# Reading binder substitutions against a germin-like protein

The target is a germin-like protein from a flowering plant; its sequence here may cover just one domain.

Target sequence: MCKNPKLIEADDFSFSGLDIAGNTKNRLGSKVTLLNADQIAGLNTLGVSMARVDLEVYGLNPPHTHPRASEIFTLLEGKVYVGFITSIPENKLFSKVLNKGDSFVFPKGLIHFELNIGKTKAVGIAALGSQNPGFNSVADAVFGSNPKIFDDVLAKAFQLDKKIVGWLQSQF

The binder is a 77-residue minibinder, starting from: GFFFFDFDGDDFEELLELFATGGDEAFYREVEEYQEQGMSLAEATERAEQSDNPDVRRFARLMDRMYERLVRRIERQ

This is the structural model for those sequences.
Amino acid sequence: MCKNPKLIEADDFSFSGLDIAGNTKNRLGSKVTLLNADQIAGLNTLGVSMARVDLEVYGLNPPHTHPRASEIFTLLEGKVYVGFITSIPENKLFSKVLNKGDSFVFPKGLIHFELNIGKTKAVGIAALGSQNPGFNSVADAVFGSNPKIFDDVLAKAFQLDKKIVGWLQSQF
Amino acid sequence: GFFFFDFDGDDFEELLELFATGGDEAFYREVEEYQEQGMSLAEATERAEQSDNPDVRRFARLMDRMYERLVRRIERQ
């Protein structure tokens, strides 16, 4: 926290409104409401943050990473399929269906996802081990970078026709 | 819009036909319009099953079938 110590107040450590649902009216049907140091200045240097995850029916928080933090996710409402993929040599998927009250850990830096497989909205709360965990969406990074990765590189990497790569790059 | 990837052969052929006619683009356009009107993704998808555009109806029903198959596969794990 970079504030003058004599001006620090209790409000520098608090946030109100996490009971308000995020806006999930988008193609993914999902919204992550962040509580990191950008929302709570008092978190700066403290090594924790929190998030609310809203997933409507069909909603997906797509494959992504937090490069600087592990995450524990707890489901408060609904039924959600979650998983993470380990690094080489195993490249193994660990996955689980969570019901209300279940928790699941996403190790730092690993690709992970959440999919609502229930018939109602799903709500979860996550705690993360950094005040600035970072966020890298896999599809947005690979197909939607600015400037874009040359299509020939991606075609070789994925063993795909360049036309398919071009289409993917137009979607992100 | 993510595609659910649990296809059988008949669904895959139908999906290819719909890509060829632009049925997917029409579906996403209508869903976006419904969402701008305040519908959730699920509500918009359900509304699209009643669209005046037959390709939109076909795509919406295909998505629902693929989603239900995916959920069943996940739950059997």
């Amino acid at each position: 926290m970079c504030k003058n110590p004599k001006l620090i107040e209790a409000d520098d450590f608090s946030f109100s409104g996490l009971d308000i649902a995020g806006n999930t009216k988008n193609r993914l049907g999902s919204k992550v409401t962040l509580l990191n140091a950008d929302q709570i200045a008092g978190l700066n240097t403290l090594g924790v943050s929190m998030a609310r995850v809203d997933l409507e029916v069909y909603g997906l928080n797509p494959p992504h990473t937090h490069p600087r933090a592990s995450e524990i996710f707890t489901l408060l409402e609904g039924k959600v399929y979650v998983g993470f993929i380990t690094s080489i040599p195993e490249n193994k998927l660990f996955s689980k269906v969570l019901n209300k009250g279940d928790s699941f850990v996403f190790p730092k830096g690993l690709i992970h996802f959440e999919l609502n497989i229930g018939k109602t909205k799903a709500v979860g709360i996550a705690a993360l081990g950094s005040q600035n965990p970072g966020f890298n969406s896999v599809a947005d990074a690979v197909f939607g970078s600015n400037p874009k990765i040359f299509d020939d590189v991606l075609a070789k990497a994925f063993q795909l026709d360049k036309k398919i790569v071009g289409w993917l790059q137009s979607q992100f | 819009g993510f595609f659910f990837f649990d296809f059988d052969g008949d669904d895959f052929e139908e999906l290819l036909e719909l890509f060829a006619t632009g049925g997917d683009e029409a579906f996403y356009r209508e869903v976006e319009e419904y969402q701008e009107q305040g519908m959730s993704l699920a509500e918009a998808t359900e509304r699209a099953e009643q669209s005046d555009n037959p390709d939109v109806r076909r795509f919406a029903r295909l998505m629902d079938r693929m989603y239900e198959r995916l959920v069943r596969r996940i739950e059997r794990q």

The target's site includes loop residues K25 to G29, E56 to Y58, K79 and I117, strand residues Y81, L115 and N116, and helical W167 and Q171. All structures and binding changes here are computed predictions, and none is confirmed by measurement.

Every substitution is in the binder, and each design is compared with the parent, the best design so far.

## F2L+E32D

Q: Binder loop residue F2 rests on target L28, and E32 in helix 2 forms a salt bridge with target R27. F2L+E32D: keep or toss?

A: Either; predicted binding is about the same, so the parent stays. L2 only grazes target Q159 and D32 loses the bridge, suggesting neither original contact is essential.

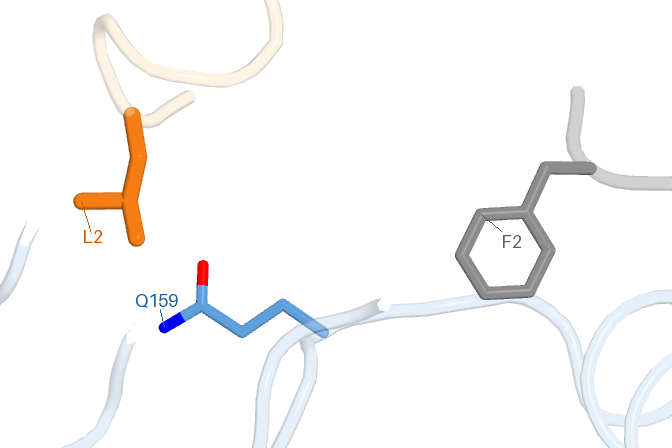
F2L near target Q159, with the old binder laid onto the new pose; close-ups show old side chains gray, new ones orange and target residues blue. In every panel, a dashed line is a polar contact in that particular model; some don't hold up in repeat predictions, and the text doesn't count them.

## I74D

Q: I74, in helix 4, packs against target Y81 and I117. Would you expect I74D to destabilise the complex?

A: Yes, the prediction is far worse, and I74D is dropped. The binder cannot be placed with confidence. A carboxylate probably suits this hydrophobic patch poorly, since burying it costs hydration.

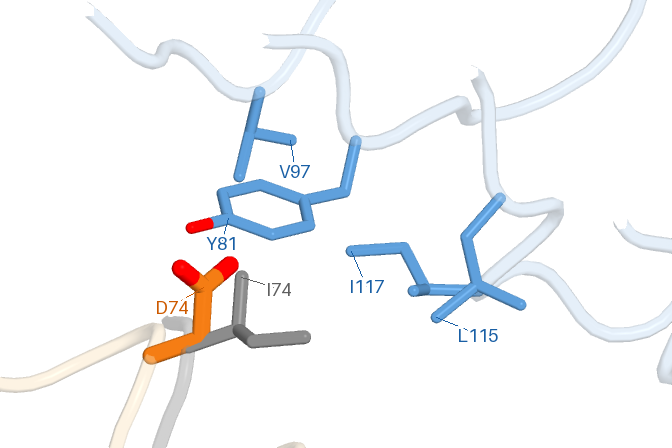
I74D laid onto the earlier pose, with target Y81, V97, L115 and I117.

## I74V+Q77R

Q: Next to I74 and its hydrophobic contacts, binder loop residue Q77 hydrogen-bonds to target Y81. Is I74V+Q77R an improvement or a regression?

A: A predicted regression, so the parent stays. The pose is again uncertain. Valine may underfill the patch, or arginine may suit Y81 poorly; the effects cannot be separated.

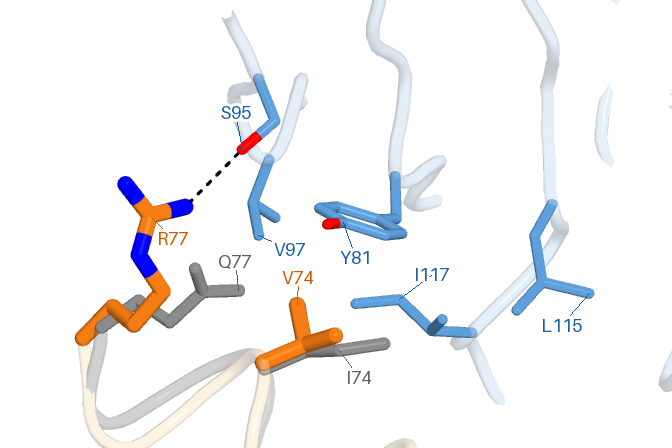
I74V+Q77R with target Y81, S95, V97, L115 and I117.

## D64E

Q: D64, in helix 4, hydrogen-bonds to target Y58. Would D64E loosen the binder's grip?

A: No, the modelled grip tightens, and this becomes the parent. E64 only brushes Y58, while binder F4 and L41 lose contact with target L115 and G29, respectively. The contacts do not explain the gain, though glutamate generally suits helices better than aspartate.

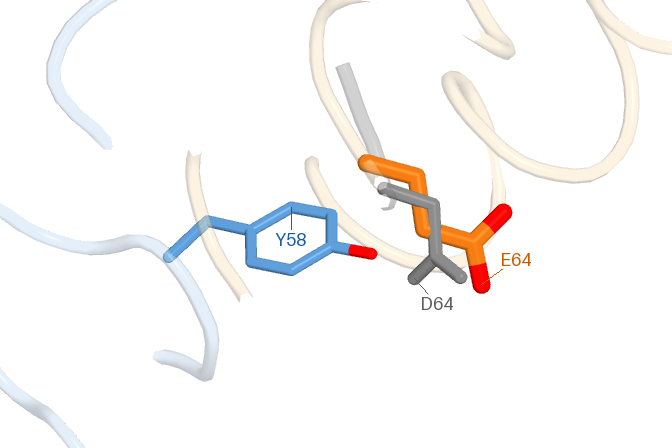
D64E beside target Y58.

## E25D

Q: Binder E25, in helix 2, lightly touches target W167 and Q171. Keep or toss E25D?

A: Either; computed binding hardly moves, and the parent stays. D25 grazes only Q171, while binder D24 gains a hydrogen bond to W167. Side-chain length seems to matter little at this fringe position.

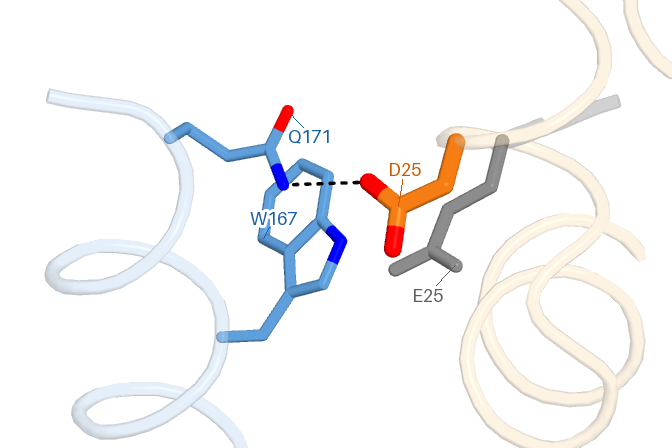
E25D with target W167 and Q171.

## Q35R

Q: Q35, in helix 2, lies against target K25 and N26 and hydrogen-bonds to the N26 backbone. Would you expect Q35R to destabilise the complex?

A: No, predicted stability stays level, and the parent is retained. R35 packs on target K25, bonds to the T24 and N26 backbones and pairs with E56. However, binder Y28 loses target R27 and binder A42 loses target Y58, which may offset the gains.

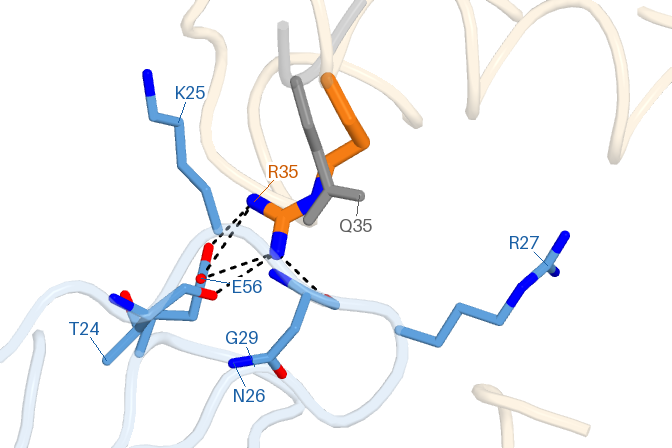
Q35R with target T24, K25, N26, R27, G29 and E56.

## G1S+Y67R

Q: G1, at the binder's tip, has no stable contact. Y67, in helix 4, packs against target Y58 and hydrogen-bonds to the target N116 backbone. Is G1S+Y67R an improvement or a regression?

A: A large predicted regression, and it is discarded. S1 stays uninvolved. R67 still touches Y58 but lacks the hydrogen bond, and binder L41 loses target E56 and Y58. Losing tyrosine's ring and hydroxyl is the likelier cause, though not isolated.

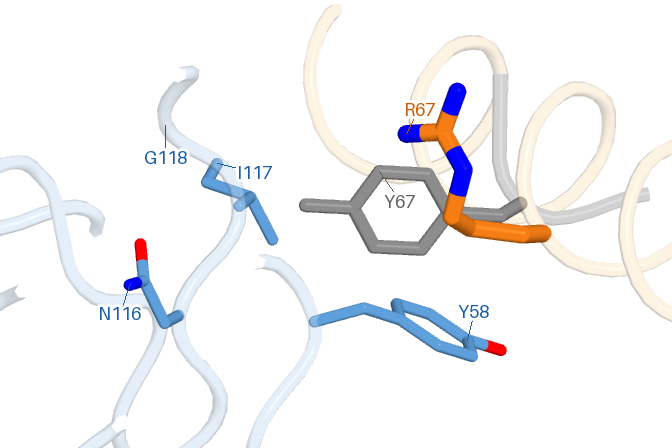
Y67R with target Y58, N116, I117 and G118.

## F19I+Q35F

Q: F19, in helix 1, rests on target W167, and Q35 still meets target K25 and N26. Would F19I+Q35F lose grip?

A: No, the predicted grip tightens, making this the parent. I19 keeps the W167 contact. F35 gives up the hydrogen bond but spans K25, N26 and target R27. A ring may cover their nonpolar portions well, although either substitution could be responsible.

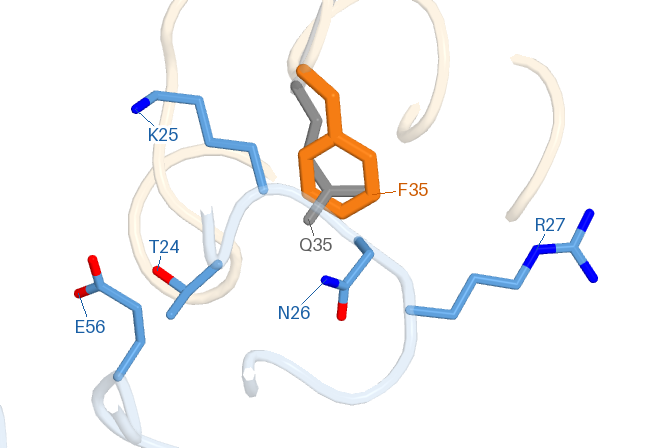
Q35F with target T24, K25, N26, R27 and E56.

## L41K+E75L

Q: L41, in helix 3, packs against target Y58, and E75, in helix 4, forms a salt bridge with target K79. Keep or toss L41K+E75L?

A: Toss; predicted binding worsens sharply. K41 touches target E56 and Y58 and hydrogen-bonds with R27 and E56, but binder A42 loses target V57 and binder T45 loses Y58. L75 trades its bridge for contact with target I117. A shifted helix 3, the lost charge pair or both may be to blame.

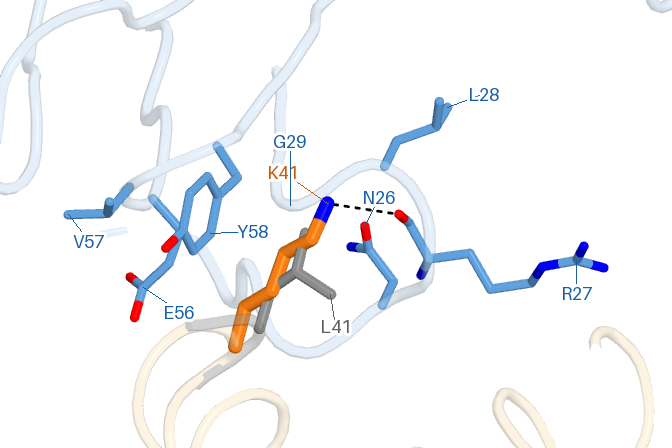
L41K with target N26 to G29 and E56 to Y58.

## F5N+D24Y

Q: Binder loop residue F5 has no lasting contact, while D24, in helix 2, hydrogen-bonds to target W167. Would you expect F5N+D24Y to destabilise the complex?

A: No, the complex is predicted to be stabilised, and this becomes the parent. N5 stays off the target, and Y24 packs against W167. Aromatic packing plausibly outweighs the old hydrogen bond, but F5N may contribute indirectly.

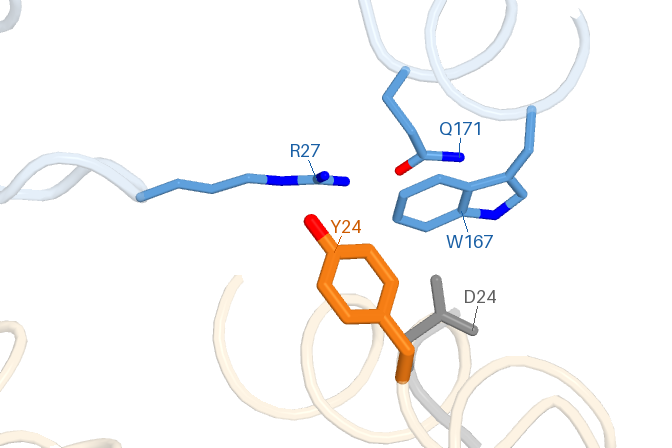
D24Y with target R27, W167 and Q171.

## L41F+Y67K

Q: Binder L41 and Y67 both lean on target Y58. L41's backbone also bonds to target E56, and Y67 bonds to the target N116 backbone. Is L41F+Y67K an improvement or a regression?

A: A steep predicted regression, so the parent stays. F41 leaves Y58 for target G29 and E56, K67 touches Y58 without bonding to N116, and binder A42 loses target V57 and Y58. Either change could disturb the fit around Y58.

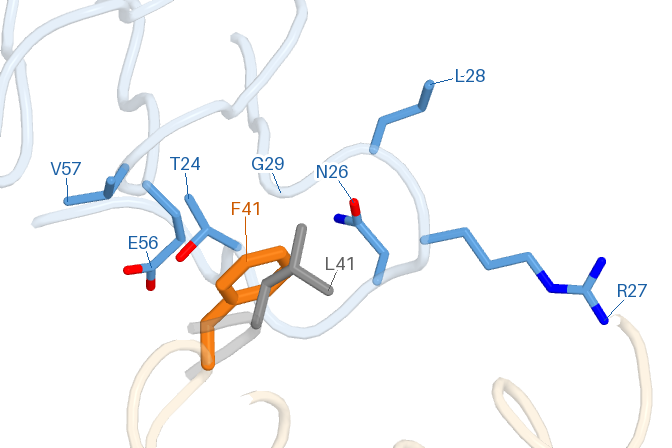
L41F with target T24, N26 to G29, E56 and V57.

## Y28R+L41K

Q: Y28, in helix 2, lies against target R27, while L41 engages target E56 and Y58. Would Y28R+L41K lose grip?

A: Yes, the computed grip loosens greatly, and it is dropped. R28 hydrogen-bonds to target Q171 but brings like charge near R27, whose bridge to binder E32 disappears. K41 shifts onto target R27 to G29, and binder A42 again loses target V57 and Y58. Repulsion and displaced packing are both plausible causes.

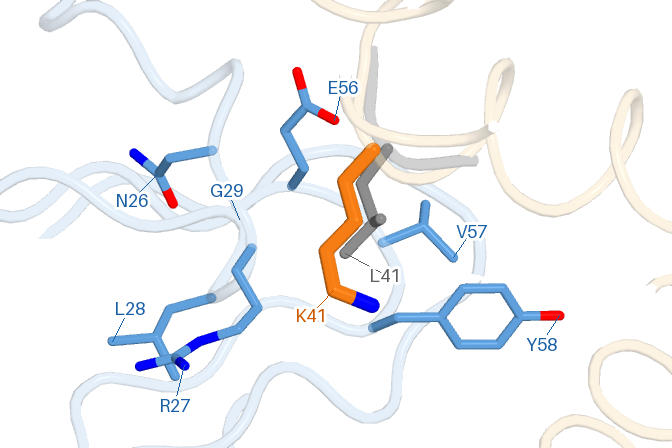
L41K with target N26 to G29 and E56 to Y58.

## F35W

Q: Binder F35 covers target K25, N26 and R27. Keep or toss F35W?

A: Either; predicted binding is essentially unchanged, and F35 stays. W35 covers the same residues, while R27 switches its salt bridge from binder E32 to binder E25. The larger ring apparently fits without adding much.

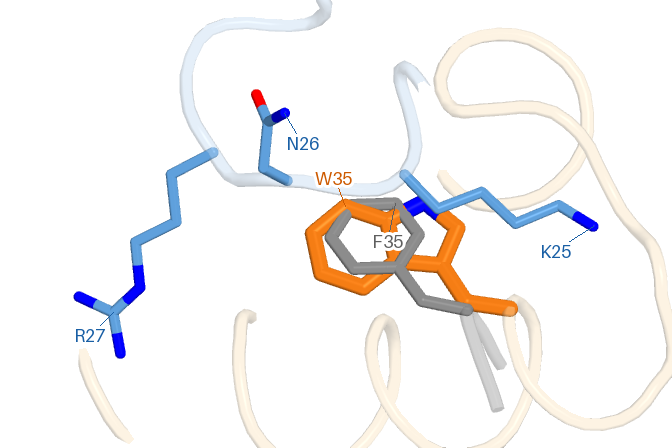
F35W with target K25, N26 and R27.

## E33Q+D55L

Q: Neither E33 in helix 2 nor D55 in helix 4 steadily touches the target. Would you expect E33Q+D55L to destabilise the complex?

A: No, modelled stability is about the same, and the parent stays. Neither new residue makes steady contact, which probably explains why removing two charges matters so little.

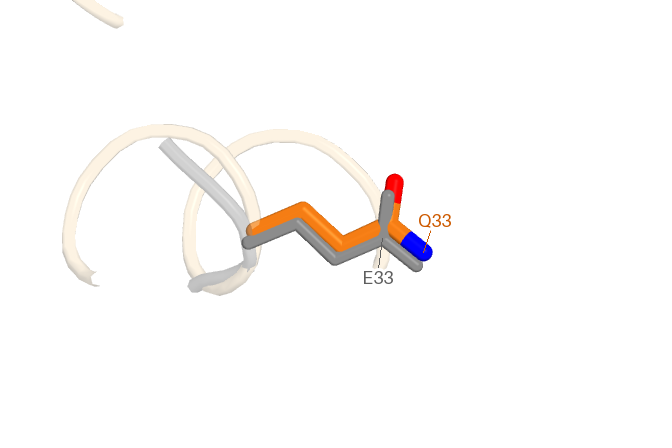
E33Q, with no target residue close enough to draw.

## E32D+L70A

Q: Binder E32 pairs with target R27, and L70, in helix 4, packs against target L115. Is E32D+L70A an improvement or a regression?

A: Neither; it is predicted to perform on par, and the parent stays. D32 keeps the bridge, A70 loses its contact, and binder Y24 picks up target Q171. The L115 contact seems dispensable, or its loss is offset.

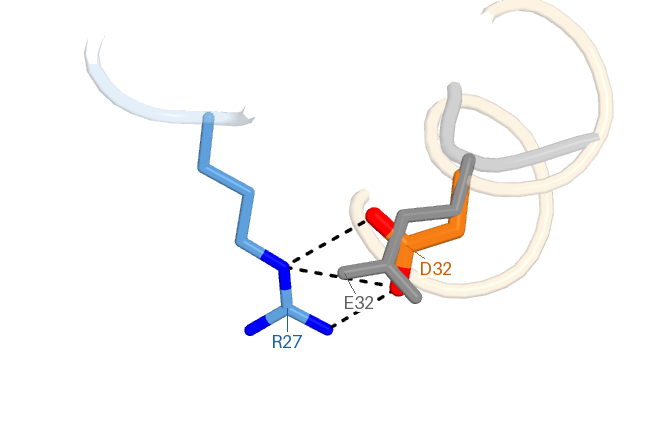
E32D beside target R27.

## The best design

The best design carries F5N+F19I+D24Y+Q35F+D64E. It is predicted to bind far better than the start, with a confidently modelled interface.

Final sequence: GFFFNDFDGDDFEELLELIATGGYEAFYREVEEYFEQGMSLAEATERAEQSDNPDVRRFARLMERMYERLVRRIERQ

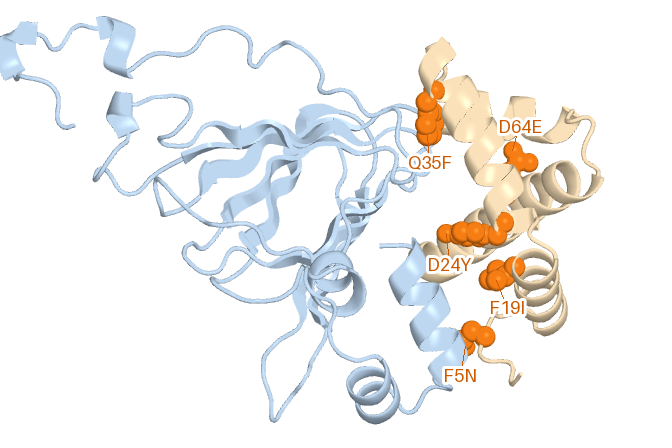
The final complex, with the target pale blue, the binder pale orange and side chains differing from the start as orange spheres.

## What this target wants

The predictions favor snug packing around target Y58 and V57, supplied by binder L41, A42, T45 and Y67, with Y67 also bonding to the target N116 backbone. They favor hydrophobic binder V71 and I74 against target I117, with I74 reaching target Y81 and binder E75 pairing with target K79. Glutamate is preferred to aspartate at binder position 64.

Along target K25 to R27, the favored design places aromatic rings at binder positions 28 and 35, with an acid nearby. Against target W167, it uses isoleucine at 19 and tyrosine at 24. Binder positions 2, 25, 32, 33, 55 and 70 tolerate the changes tried.

The predictions argue most directly against aspartate at binder position 74. They also disfavor designs with lysine or phenylalanine at 41, a positive charge at 28 or 67, or I74V+Q77R, though that evidence comes from paired substitutions. Extra hydrogen bonds or salt bridges bring no predicted gain in these designs when packing around target Y58 slips.